Q: The target is a GYD family protein: MAMYLILTRLEPTAVSDPAELKTIAETVKAKIKERCPSVDWKDSYATLGQFDVIDLVESDDPKEVERAAMIIRSYGHGSTETLLATPWKEFLEAM

The starting binder is a nanobody, numbered sequentially along its chain: QVQLVESGGGSVQAGGSLRLSCAASGNTGSIFAMGWFRQGPGKEREGVASIFTSAGITYYTDSVKGRFTISQDNAKNTIYLQMNSLKPEDTAMYFCAGGVGLWGDELDESEYDYWGRGTQVTVSS

Folding the sequences together gives this model.
């Protein structure tokens, strides 16, 4: 399986309190599970800086990763950037 | 820490109904999902129904769809399981569970961090 980082910026006006963040996260998870069943969600991080959330996912199907990113944008009220990632040790071993 | 206390178990004849309650107390703000699991005689514990507590999205195992309904009262930090059209195979110890995880199977017990002690449901033919 290939590894991806989905980097998310939440719209400033999309969230007004912590309960709304939980509702957004639950809604996004439900839609991803429904429509992207082969995406394996490994971890999620709330981050400081230009992105608010980083999701670490694995999949054999890049189209499902893009669908997951689209669901985050649609139901999560934010923008995304998606990175294909290789663990540093694995990258060096292939050199 | 979170404590979960189930109530409402008992004995009923096939075709009957029971309503289970689970009251959550303690640091419940970290809980993302709550659910009901059951363990019948000689069986492994299985997920029955779960609910995302903020969005109200529900999940059911196939064998209970149309018969069982999970619901919540957030003002009381309580979830319910309405069990209708009960069958002898529904006989089990029913456990309430609470989880902080986001990305696992909502009916997989490994996704749940807090557990009640269980309440017995017995359905006689």

A: All structures and outcomes here are a structural model's predictions, plausible but untested by experiment.

Q: Tell me plainly whether the binder mutations A55->Y, I57->T and E106->Y help or harm binding.

A: They harm predicted binding, so the starting design remains our template. In it, A55 makes a backbone hydrogen bond to target E26, I57 rests against target A30, and E106 forms salt bridges with target K29 and K33. Tyrosine cannot replace that charge, but the mutant has no reliable pose to show which change matters.

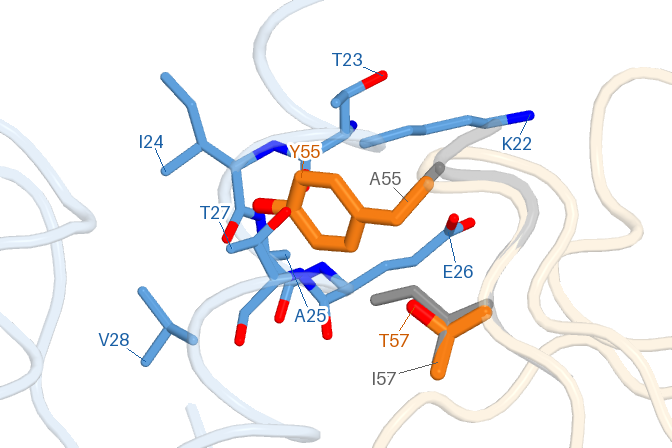
A55->Y and I57->T overlaid on the template's pose, with old side chains gray, new ones orange and target K22 through V28 blue. The close-ups each come from a single predicted structure, whose polar contacts are dashed; the discussion ignores those that don't recur across predictions.

Q: Say whether F32->R, I57->V and E106->Q hurt or help.

A: They are predicted to hurt, and the binder's placement becomes uncertain. F32 lies against target K22 and E26. Adding positive charge there while neutralizing E106 may suit this lysine-rich helix poorly, and valine offers target A30 less surface.

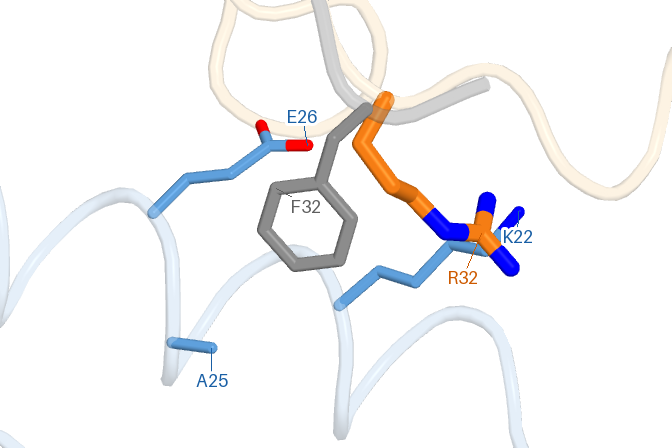
F32->R overlaid on the template's pose, with target K22, A25 and E26.

Q: What do T53->Y and D105->E do to affinity?

A: They reduce predicted affinity. T53 only grazes target E26, as D105 does target K33. The larger replacements may fit badly, but without a dependable pose the cause is unclear.

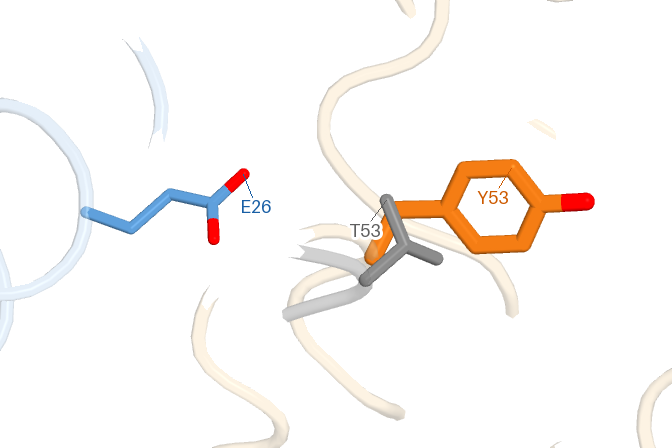
T53->Y with target E26.

Q: Do I31->L and S54->N help or harm binding?

A: They help predicted binding, and this mutant becomes the template. N54 keeps serine's packing against target K22 and T23 and its backbone hydrogen bond to target E26, then adds packing and a side-chain hydrogen bond to that glutamate. L31 loses a faint touch on target K22. The longer side chain's fuller contact at 54 is the likelier cause, though neither mutation is tested alone.

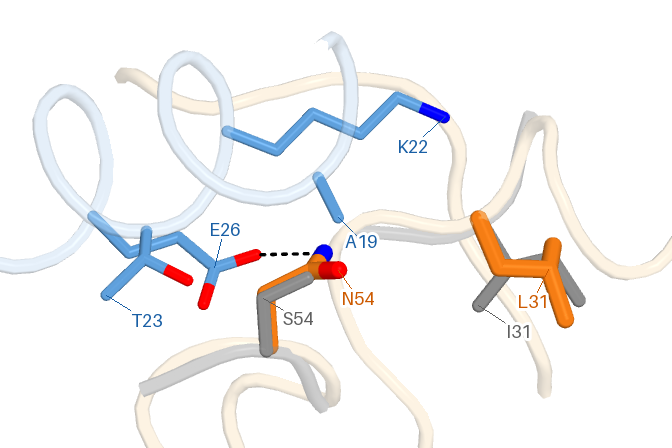
S54->N and I31->L with target A19, K22, T23 and E26.

Q: Say whether S30->N with N54->D hurts or helps.

A: It hurts badly in the model, leaving no trustworthy pose. S30 merely brushes target K22, whereas N54 hydrogen-bonds to target E26. Aspartate has a similar shape, but lacks the amide's hydrogen-bond donor and probably repels the glutamate.

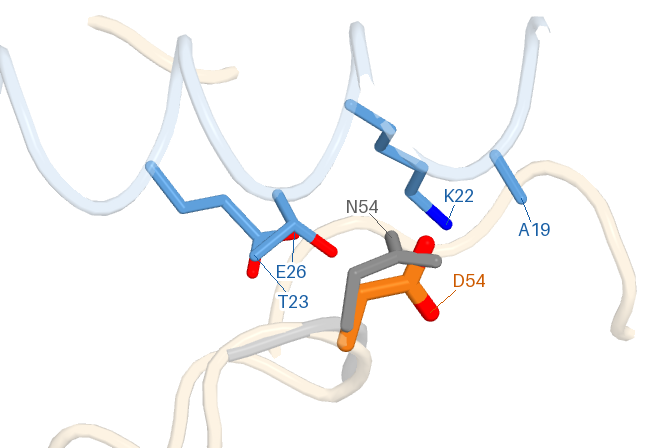
N54->D with target A19, K22, T23 and E26.

Q: What happens to affinity with F32->Y and L102->F?

A: Predicted affinity hardly moves, so the template stays. F102 preserves leucine's packing on target A25, E26 and K29, and the backbone bond to that lysine. Y32 only skims target E26 and K29, giving up phenylalanine's firmer packing, while binder Y59 gains contact with target K33. These shifts may offset each other.

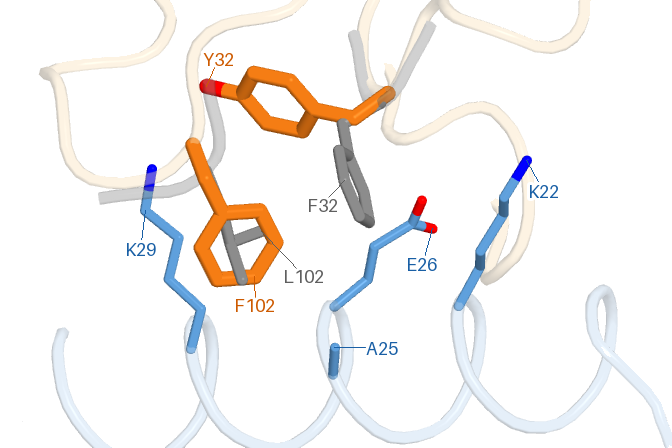
L102->F and F32->Y with target K22, A25, E26 and K29.

Q: Tell me plainly whether N54->Q and W103->E help or harm.

A: Neither, really, by prediction, and they are not kept. Q54 retains the packing and backbone bond but loses the side-chain bond to target E26. W103 sits against target K29, I32 and W41 and hydrogen-bonds to target S44. E103 loses that packing, bonds to the serine's backbone and approaches the like charge of target D43.

Elsewhere, binder F32 trades target K22 for A25 and K29, binder T53 gains a backbone bond to target E26, and binder L102 leaves target A25 and E26. The new contacts may compensate for the losses.

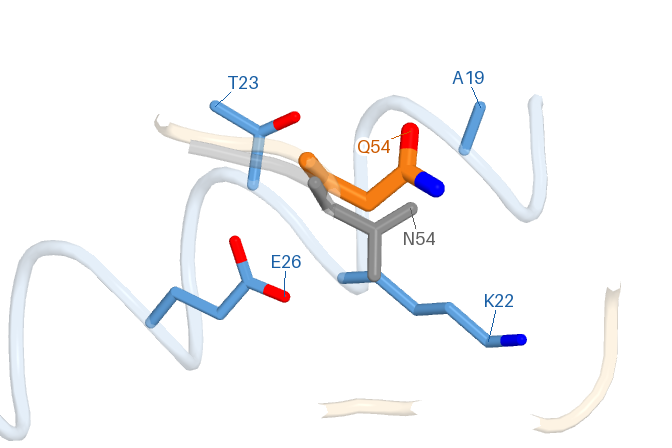
N54->Q with target A19, K22, T23 and E26.

Q: Do T53->L and A55->L hurt or help?

A: They hurt predicted binding severely. T53 lightly touches target E26, and A55 bonds to it through the backbone. Two leucines might crowd this part of CDR2, although the mutant cannot be placed well enough to tell.

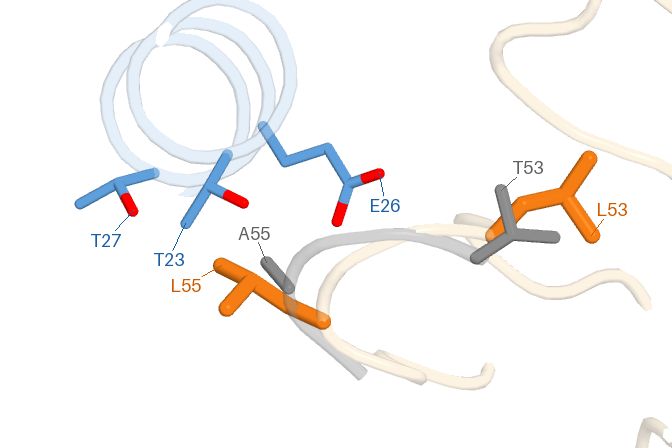
A55->L and T53->L with target T23, E26 and T27.

Q: What does T53->V alone do to affinity?

A: It leaves predicted affinity about the same, and the template stands. Valine grazes target E26 just as the similarly shaped threonine does, though binder F32 loses its packing on target K22. The hydroxyl at 53 seems dispensable.

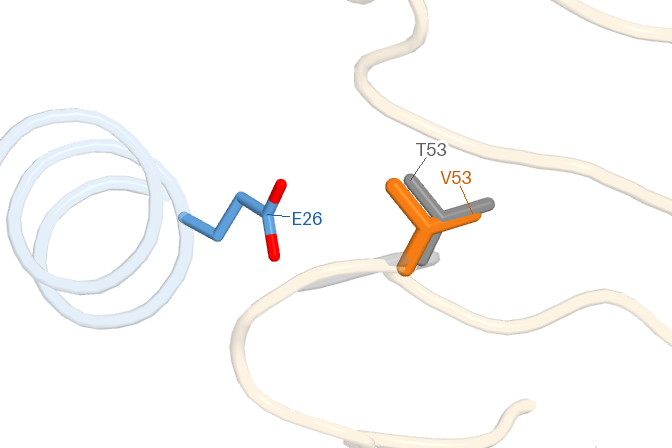
T53->V with target E26.

Q: Tell me whether F52->N helps or harms binding.

A: It greatly harms predicted binding, and no convincing pose emerges. The F52 ring lies against target E26 and K29, whose side chains offer hydrocarbon stems beneath their charged tips. A small polar amide probably cannot cover that surface.

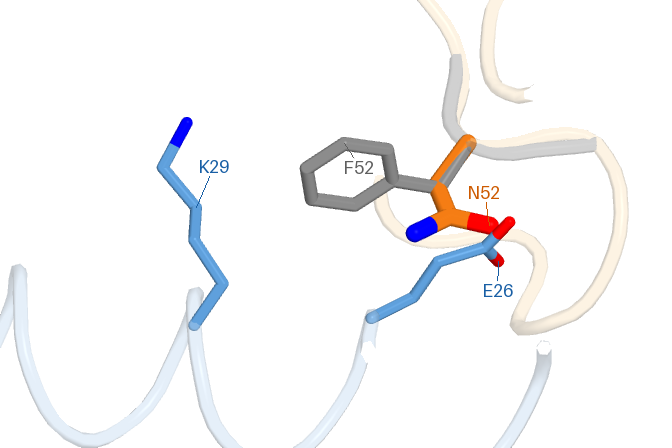
F52->N overlaid on the template's pose, with target E26 and K29.

Q: Say whether N54->S, W103->F and G104->D hurt or help.

A: They are predicted to hurt a great deal, with the pose left unresolved. Serine shortens the reach toward target E26, and phenylalanine cannot make tryptophan's hydrogen bond to target S44. Replacing the flexible G104 could also disturb its backbone bond to target K29. Any of these may contribute.

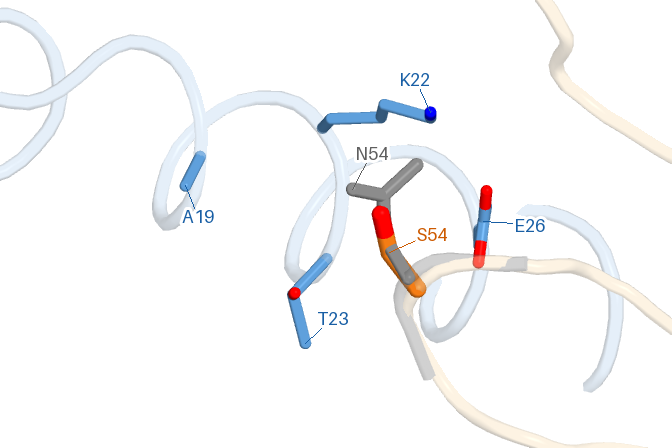
N54->S with target A19, K22, T23 and E26.

Q: What does E111->D do to affinity for the target?

A: It raises predicted affinity and joins the template. Neither side chain at this CDR3 position touches the target steadily, but binder Y59 now rests against target K33. An indirect effect on the loops is possible. The contacts don't fully explain the gain, since the same Y59 contact appears in the neutral F32->Y, L102->F mutant.

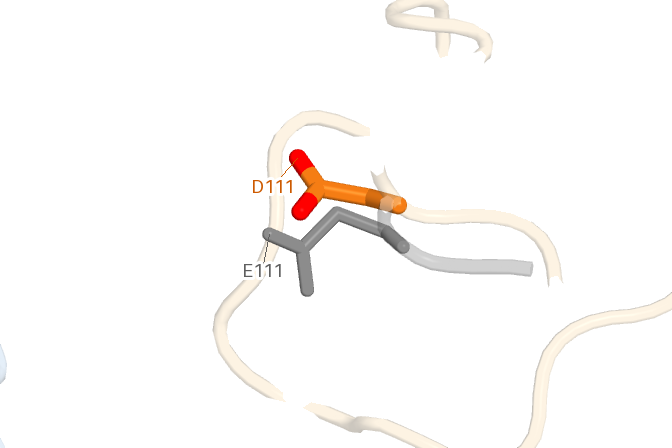
E111->D, with no target residue near enough to draw.

Q: Do G29->D and L102->W help or harm?

A: They harm modelled binding sharply. Binder D29 keeps glycine's backbone bond to target K22. W102, however, only brushes target K29, losing leucine's backbone bond and its packing across target A25, E26 and K29, which suggests tryptophan is too bulky here. Binder F32 and Y59 also let go of target K22 and K33, respectively, although F32 gains target A25 and binder A55 packs against target E26.

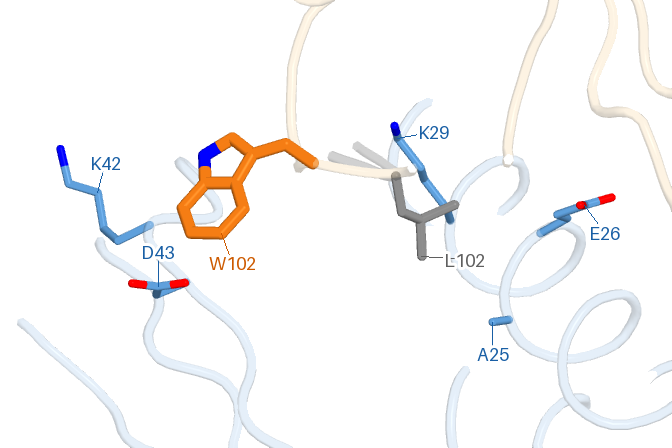
L102->W with target A25, E26, K29, K42 and D43.

Q: Say whether Y59->R, G104->L and D105->S hurt or help.

A: They hurt predicted binding heavily, and the binder finds no clear placement. Y59 leans on target K33 and D105 grazes it, so adding an arginine while removing an acid may repel that lysine. Leucine might also strain the backbone where G104 bonds to target K29.

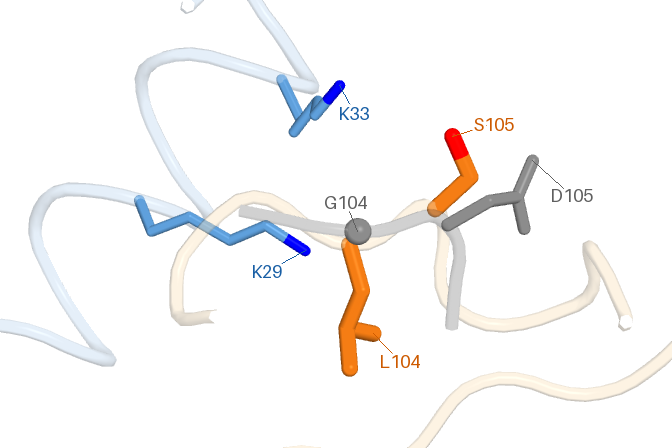
G104->L and D105->S with target K29 and K33.

Q: What does F52->S do to affinity?

A: It reduces computed affinity. Serine touches and hydrogen-bonds to target E26, but loses the ring's contact with target K29. Binder Y59 also leaves target K33, and binder W103 loses its bond to target S44. As with asparagine, a polar group seems a poor substitute for the ring.

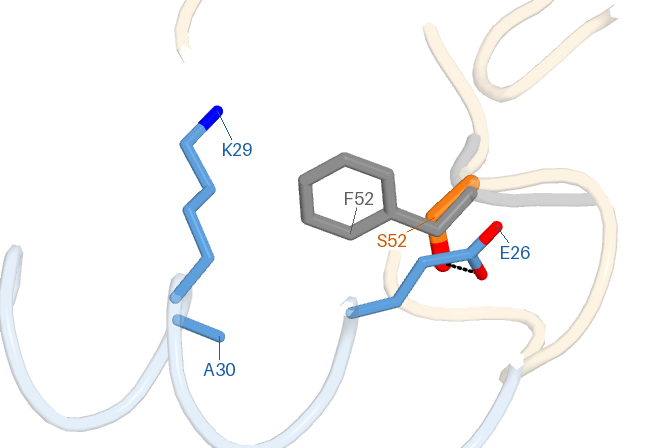
F52->S with target E26, K29 and A30.

Q: Tell me plainly whether N54->S, A55->S and E109->P help or harm.

A: They harm expected binding. S54 loses the packing and side-chain bond to target E26, plus a backbone bond that this template makes to target T23, and binder Y59 slips off target K33. Meanwhile S55 adds packing and a hydrogen bond to target E26, and binder L31 and T53 gain bonds to target K22. The losses may outweigh these gains, or proline may disturb CDR3, though position 109 has no steady contact before or after.

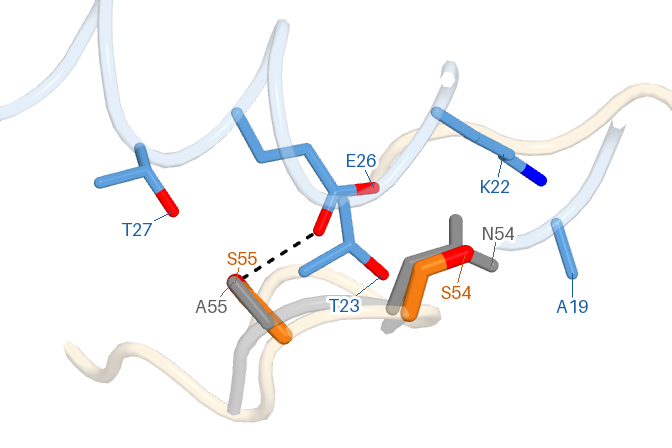
N54->S and A55->S with target A19, K22, T23, E26 and T27.

Q: Do T28->I, A33->T and G101->N hurt or help?

A: They help predicted binding, and all three enter the template. None of these binder positions holds a steady target contact in either form, so the contacts don't explain it. The mutations might help shape CDR1 and CDR3.

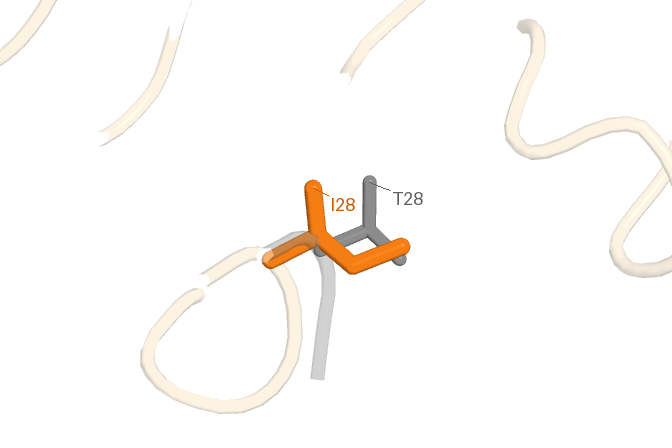
T28->I, with no target residue close enough to show.

Q: What do T53->V, Y59->N and L102->Y do to affinity?

A: They reduce predicted affinity steeply. V53 still grazes target E26 and is neutral alone in an earlier template, making the other two likelier causes. N59 loses the ring's contact with target K33. Y102 keeps its hold on target A25 and K29 and adds a bond to the alanine's backbone, but leaves target E26. Binder W103 shifts from target I32 to D43, and binder F32 loses target K22.

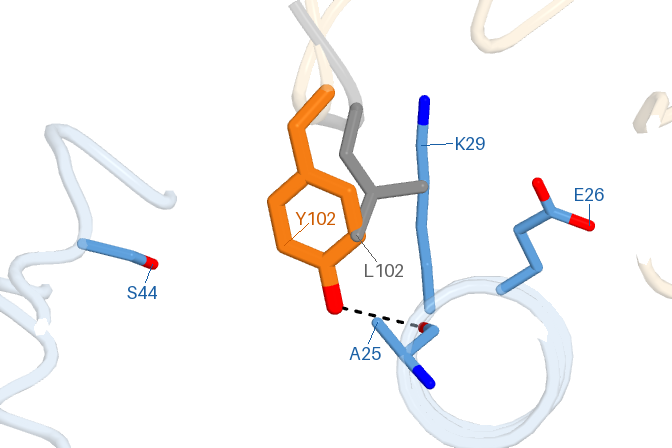
L102->Y with target A25, E26, K29 and S44.

Q: Which design is best overall?

A: The template carrying T28->I, I31->L, A33->T, S54->N, G101->N and E111->D. It is predicted to bind far better than the start, with moderate confidence in its interface.

Its sequence is: QVQLVESGGGSVQAGGSLRLSCAASGNIGSLFTMGWFRQGPGKEREGVASIFTNAGITYYTDSVKGRFTISQDNAKNTIYLQMNSLKPEDTAMYFCAGGVNLWGDELDESDYDYWGRGTQVTVSS

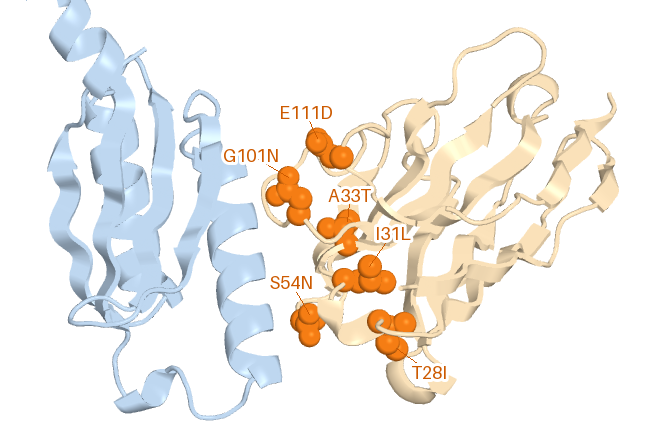
The final complex, with the target pale blue, the binder pale orange and side chains that differ from the start as orange spheres.

Q: What does this target want from a binder?

A: The predictions favor covering the target's helical face at K22, E26, K29 and K33 with nonpolar surface and well-placed polar partners. The clearest case is the aromatic F52, where both small polar replacements do worse on their own. They also favor a neutral amide at binder position 54 against target E26, and leucine, or perhaps phenylalanine, at 102 across target A25, E26 and K29.

Around these, binder F32 covers target K22 and E26, I57 meets target A30, Y59 meets target K33, and the acidic E106 pairs with target K29 and K33. The small binder residues G29, A55 and G104 supply backbone hydrogen bonds. Binder W103 reaches target I32, W41 and S44, although one mutant does about as well without it.

The predictions disfavor an acid at binder position 54, arginine near the target's lysines, a neutral residue at 106, bulk at 53, 55 or 104, and tryptophan or tyrosine at 102. Those warnings all come from combined mutations, so each is tentative. Extra hydrogen bonds don't reliably make up for lost packing, while changes to loop residues outside the interface can improve predicted binding.